Biochemist: The surface our nanobody covers is mostly loops, with a short helical stretch, on a trimeric LpxA-like family protein from Vibrionaceae.

The target sequence is MKSLAIVGAGGHGGVVADIASQSGFKLIDFYDDSKSIGTMVGTWIVKGCVKDLLQQQDNYAGIFVAIGHNEMRSILNEKIDPEKQITLIHPQAVVSTFANIGSGTVVMPGAIINAFAKIENGVIINSAAVIEHDCQVGNYAHVSPGAILAGNVTVGEYSWLGANCSIRQEISVGANAVVGMGAVVVENVKQATTVVGIPAKELSE

The starting nanobody is QLQLVESGGGLVQAGGSMRLSCAASRNILLYIVGWHRQAPGKQRELVAKIRFRTPVYADSVKGRFTISRDNTKNTVYLQMNSLKVEDTAVYYCAAFDIETSDLYWGQGTQVTVSS

This is the structural model for those sequences.
């Protein structure tokens, strides 16, 4: 029997559980610091706080951290047995056999990951996101719903690519960058900056 | 709708220190938060911002100002040391929702540095 523990019983956690149930996990338990034991997420139940899970990781075939905040997801994954850190791919995602995907990553329904793309660890490839050929997506990045990366795009670790944004081919998005919802990126994005708009410009306010 | 309320401004002598606070009306975990300032007759400029644990500072304040956040209190701080007359401005707290791209501003607090 394949058993999965999910950290995070919010909306993202529910989506992850739905994907996992379609990937052969028959037993799914939630762990969350802000929810009472017995709280329901769909048909699944909160069994305890995160500390409880960390003391009983051996009870599970896999453990997935379903936390939207990139840094918090990273911190929590560092406490998880590496052999338990799984990647979840929705059956309706289209993933090239020439792509590489790390551990602790989720690929949502309708996402496309094309040939020679490299997706690292703890990444969220959200619904209908498009990762074209030869892209690189660094650890703990979030590629939001409908975001489109053209060919040979590099995304640094911990970066957030907002919903429905578009990144021109061969662009580098630096670490810890934010690309706003709907932005069209036509120039490289410096690390630790936020860009918005069409064409995307640094948010100077 | 997120509301931001600044406090801690006032009059200070050059070389002195001051701490600004910004209280947010709700959880700011998924926000880029920061401080901007506007001197009379000048454009508003970034002073400091922080995403996760990584701060970014304007060149004019590096080494003198420190931004921090307390997510349990939904509060952002700006510690200002070695103040100069040219630091005189209205200081605004800002928060950018990284999911929605909404941008929120506080009402501003006056900082006056006297020589």

Structural biologist: The structures are computed, and every effect on binding is a judgment of a modelled interface rather than a measurement. Numbering runs sequentially along each chain, with no antibody scheme. Each round is compared with the parent, the best design so far.

Biochemist: What comes of F to S at position 52 with S to G at position 101?

Structural biologist: F52 in CDR2 rests against the target's H69 and E71, while S101 in CDR3 hydrogen-bonds to the target's M181 backbone. The pair is predicted to diminish binding sharply. No reliable pose emerges. Losing the ring, the hydroxyl or both could be responsible.

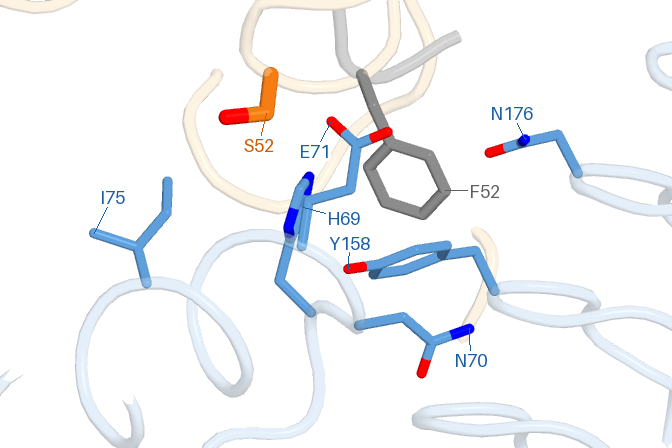
F to S at position 52, with the old side chain gray, the new one orange, and target residues, including H69, E71 and I75, blue. In every panel, a dashed line is a polar contact in that particular model; the discussion ignores those that don't recur across predictions.

Biochemist: And R to E at position 51?

Structural biologist: This CDR2 arginine hydrogen-bonds to the target's backbone at Y158 and N176. Reversing its charge is predicted to be tolerated, ranking about level, and the parent stays. The glutamate finds no lasting partner, which suggests those bonds contribute little.

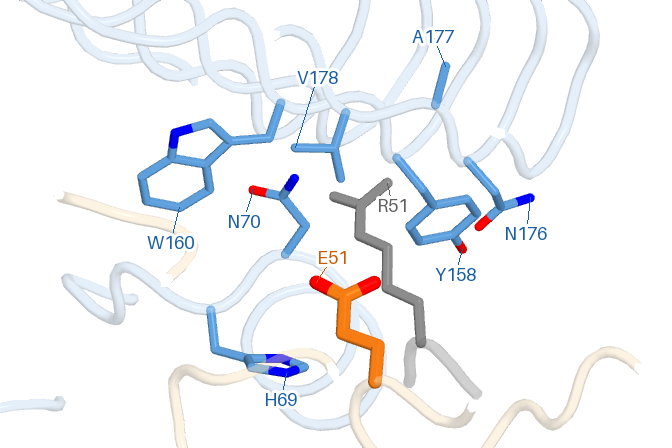
R to E at position 51, near target Y158 and N176.

Biochemist: What about E to L at position 99?

Structural biologist: E99 in CDR3 lies against the target's W160. Predicted affinity decreases steeply. The nanobody can no longer be placed with confidence, so contacts offer no explanation, though the position may prefer a long side chain with a polar tip.

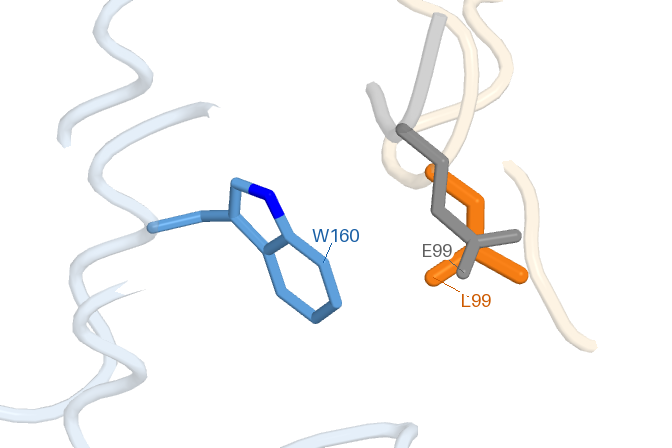
E to L at position 99, beside target W160.

Biochemist: How does L to Y at position 30 fare?

Structural biologist: L30 in CDR1 touches the target's H69. Tyrosine is predicted to boost binding greatly, and this design becomes the parent. Y30 reaches the target's G68, H69 and W160 and hydrogen-bonds to the H69 backbone. Its ring probably bridges these loops, with the hydroxyl securing it.

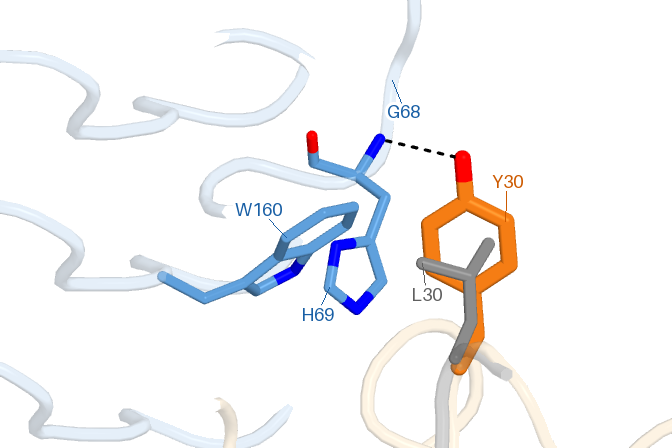
L to Y at position 30, with target G68, H69 and W160.

Biochemist: Suppose we combine I to K at position 32, K to R at position 49 and R to N at position 51?

Structural biologist: I32 in CDR1 meets the target's V178 and T194. In CDR2, K49 forms a salt bridge with target E205, and R51 contacts target N176 and V178. The variant ranks far lower. K32 hydrogen-bonds to T194 but leaves V178, which the binder's F52 now touches. R49 switches to target E202, and N51 bonds to the target's A192 backbone. A charge beside nonpolar V178 may be costly, but this round cannot separate the replacements.

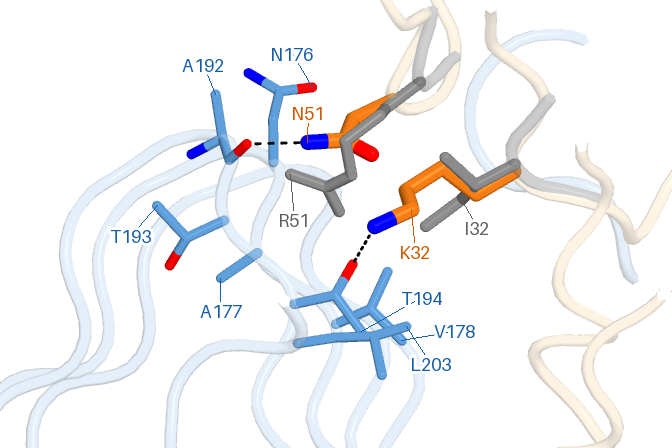
R to N at position 51 and I to K at position 32, near target V178, A192 and T194.

Biochemist: What of K to H at position 49, T to S at position 54 and S to D at position 101?

Structural biologist: K49 pairs with target E205, T54 in CDR2 grazes target N176 and A192, and S101 bonds to target M181. Together these are expected to reduce affinity severely. The model settles on no trustworthy arrangement. Aspartate ordinarily cannot donate a hydrogen bond as serine does, one possible cause among several.

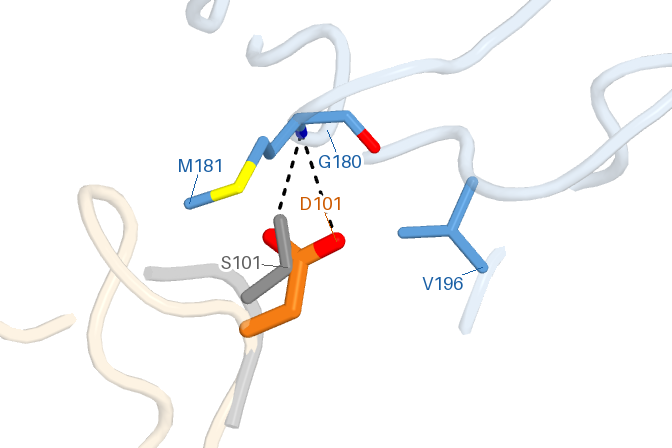
S to D at position 101, near target G180, M181 and V196.

Biochemist: And R to N at position 51 alone?

Structural biologist: R51 bonds to the target's N176 backbone and leans on N176 and V178. Predicted affinity is essentially unchanged, so the parent stays. N51 only brushes target E71 and N176, while the binder's I98 gains a backbone hydrogen bond to target W160. The earlier triple's loss therefore probably involves position 32, position 49 or both.

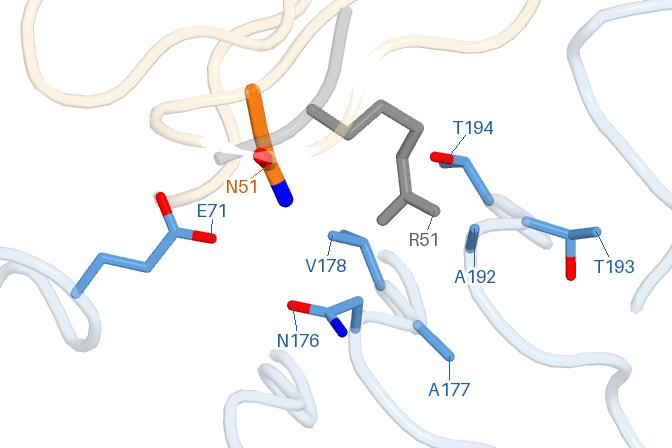
R to N at position 51, near target E71, N176 and V178.

Biochemist: How about Y to F at position 31, I to V at position 32 and P to T at position 55?

Structural biologist: I32 sits against target V178 and T194, whereas Y31 in CDR1 and P55 in CDR2 have no persistent target contact. The combination is predicted to be advantageous, and all three carry forward. F31 and T55 also lack steady partners, V32 just skims V178 and T194, and the binder's L103 now meets target L203. The loops may settle more comfortably, but no single replacement can take the credit.

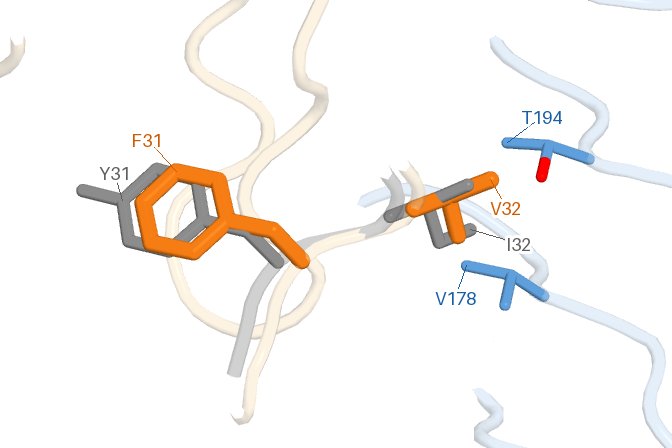
I to V at position 32 and Y to F at position 31, with target V178 and T194.

Biochemist: What does F to Y at position 96 do?

Structural biologist: F96 in CDR3 covers the target's V178, T194, V196 and L203. Tyrosine is predicted to be very damaging. It keeps all but V178, and the binder's L103 loses L203. This largely nonpolar patch probably accommodates a hydroxyl poorly, since burying one without a partner costs energy.

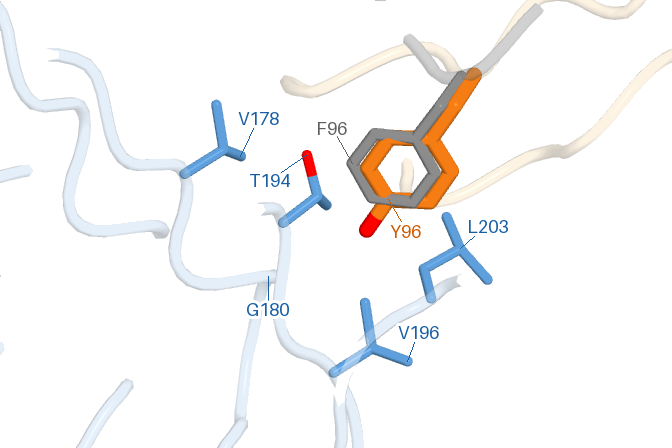
F to Y at position 96, with target V178, T194, V196 and L203.

Biochemist: And Y to F at position 30, F to Y at position 31 and I to L at position 98?

Structural biologist: Y30 spans target G68, H69 and W160, F31 has no regular partner, and I98 in CDR3 contacts target W160 and V178. This design ranks lower. F30 keeps the packing but loses the hydrogen bond to H69. Y31 stays unengaged, and L98 retains isoleucine's neighbours while adding a backbone bond to W160. The missing hydroxyl is a plausible cause, though leucine's shape could also matter.

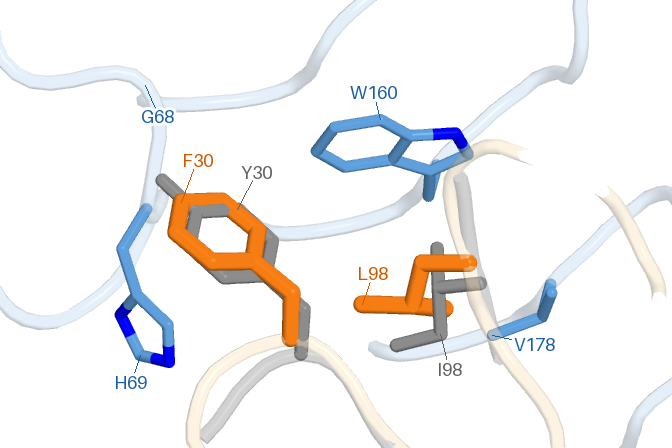
Y to F at position 30 and I to L at position 98, near target H69, W160 and V178.

Biochemist: What happens with Y to N at position 30 and E to V at position 99?

Structural biologist: Both old residues touch the target's W160, and Y30 also holds its G68 and H69. Predicted affinity decreases greatly. N30 hardly reaches H69, while V99 still meets W160. Asparagine seems too short to bridge the loops, but valine may share the blame, given leucine's result at position 99.

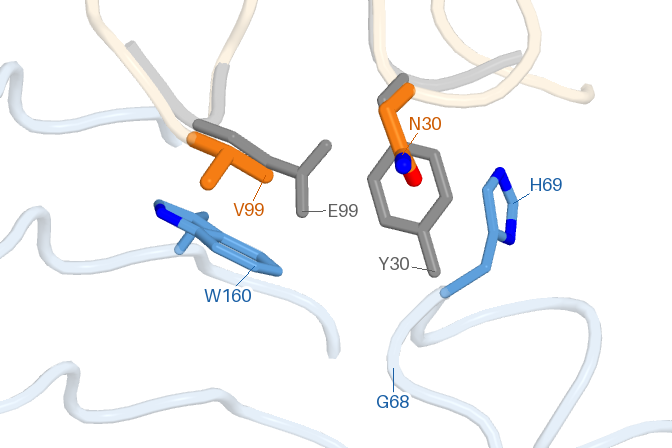
Y to N at position 30 and E to V at position 99, with target G68, H69 and W160.

Biochemist: What about T to I at position 54 with E to R at position 99?

Structural biologist: In this parent, T54 rests on target N176 and E99 on target W160. The pair is expected to enhance affinity and gives the new parent. I54 and R99 keep those partners, and the binder's R51 gains a salt bridge to target E71. Arginine fits the idea of a long, polar-tipped residue at position 99, although either replacement could supply the gain.

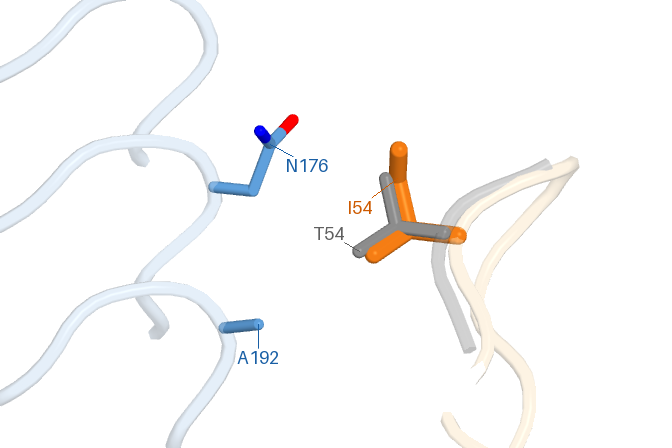
T to I at position 54, near target N176 and A192.

Biochemist: And V to Y at position 32?

Structural biologist: V32 makes only glancing contact with target V178 and T194. Tyrosine is predicted to diminish binding strongly. It presses against V178, while the binder's R51 loses its bond to the target's Y158 backbone. That bond looked dispensable earlier, so crowding by the ring is the likelier cause.

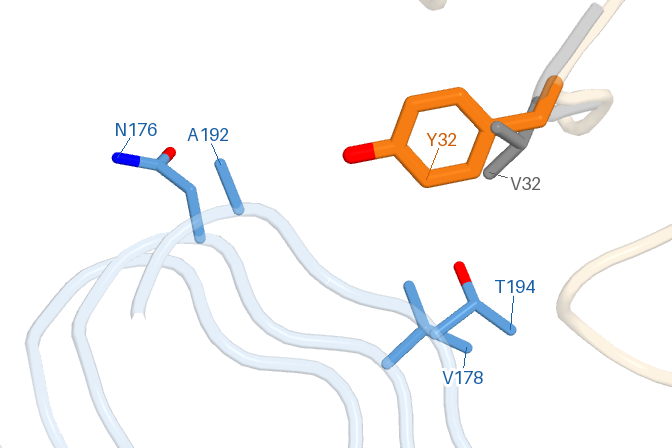
V to Y at position 32, near target V178 and T194.

Biochemist: How does S to L at position 101 compare?

Structural biologist: S101 still hydrogen-bonds to the target's M181 backbone. The leucine variant ranks far lower. L101 lies against target G180 and M181 without that bond. The binder's F96 also loses target V196, and I98 loses its backbone bond to target W160, suggesting that the extra bulk displaces CDR3.

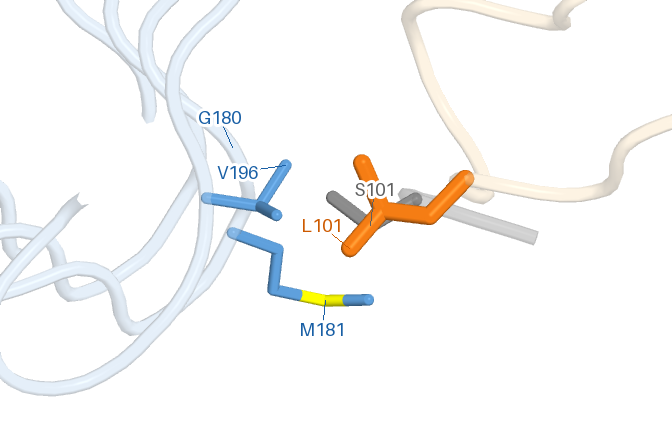
S to L at position 101, with target G180, M181 and V196.

Biochemist: What of Y to L at position 30, V to I at position 32 and I to L at position 98?

Structural biologist: Y30 holds target G68, H69 and W160, V32 skims target V178 and T194, and I98 engages W160 and V178. The set is expected to reduce affinity sharply. L30 keeps H69 and W160 but loses G68 and the hydrogen bond, and the binder's L29 loses its backbone bond to H69. I32 meets V178, and L98 preserves isoleucine's contacts. The weaker hold on H69 is my main suspect, though it isn't isolated here.

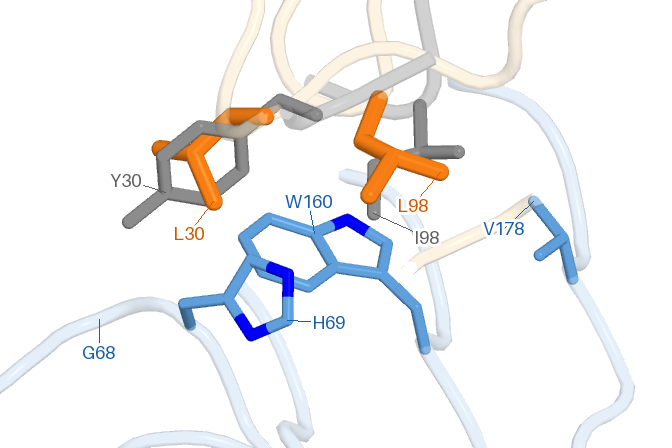
Y to L at position 30 and I to L at position 98, near target G68, H69 and W160.

Biochemist: And I to W at position 98?

Structural biologist: I98 nestles against target W160 and V178, its backbone bonded to W160. Tryptophan is predicted to be highly damaging. Yet it keeps those interactions and adds target H69, while the binder's R51 gains packing against target N176. The contacts don't explain the loss, though the large ring may strain the fit.

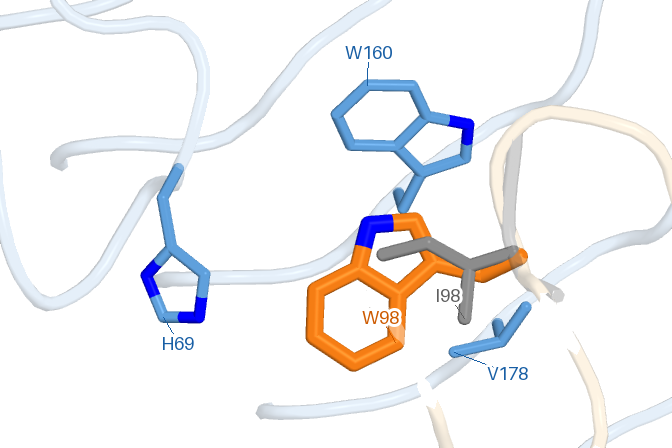
I to W at position 98, with target H69, W160 and V178.

Biochemist: Which design ranks highest overall?

Structural biologist: The one carrying Y30, F31, V32, I54, T55 and R99. It ranks far higher than the start, with a confidently predicted interface.

Its sequence is QLQLVESGGGLVQAGGSMRLSCAASRNILYFVVGWHRQAPGKQRELVAKIRFRITVYADSVKGRFTISRDNTKNTVYLQMNSLKVEDTAVYYCAAFDIRTSDLYWGQGTQVTVSS

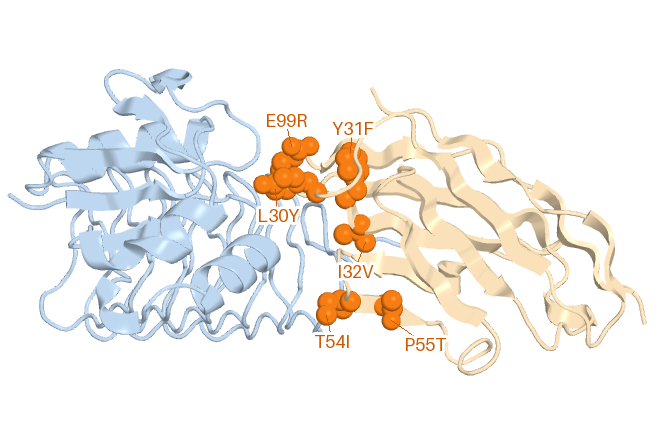
The whole final complex, with the target pale blue, the binder pale orange and side chains that differ from the start as orange spheres.

Biochemist: So what does this target want from a binder?

Structural biologist: The predictions favor tyrosine at position 30, spanning the target's G68, H69 and W160 and bonding to the H69 backbone. In CDR3 they favor phenylalanine at 96 on the target's T194, V196 and L203, isoleucine at 98 against its W160 and V178, and a small hydrogen-bonding serine at 101 beside its M181. Position 99 appears to suit a long, charged residue of either sign.

Support for F52 against the target's helix, a compact V32 and I54 comes largely from combined replacements, so it is less certain. Position 51 tolerates change in the parents where it is replaced alone, despite its contacts. The predictions argue against a hydroxyl at 96, leucine at 99, and extra bulk at 32, 98 or 101, even where the larger side chain touches more of the target.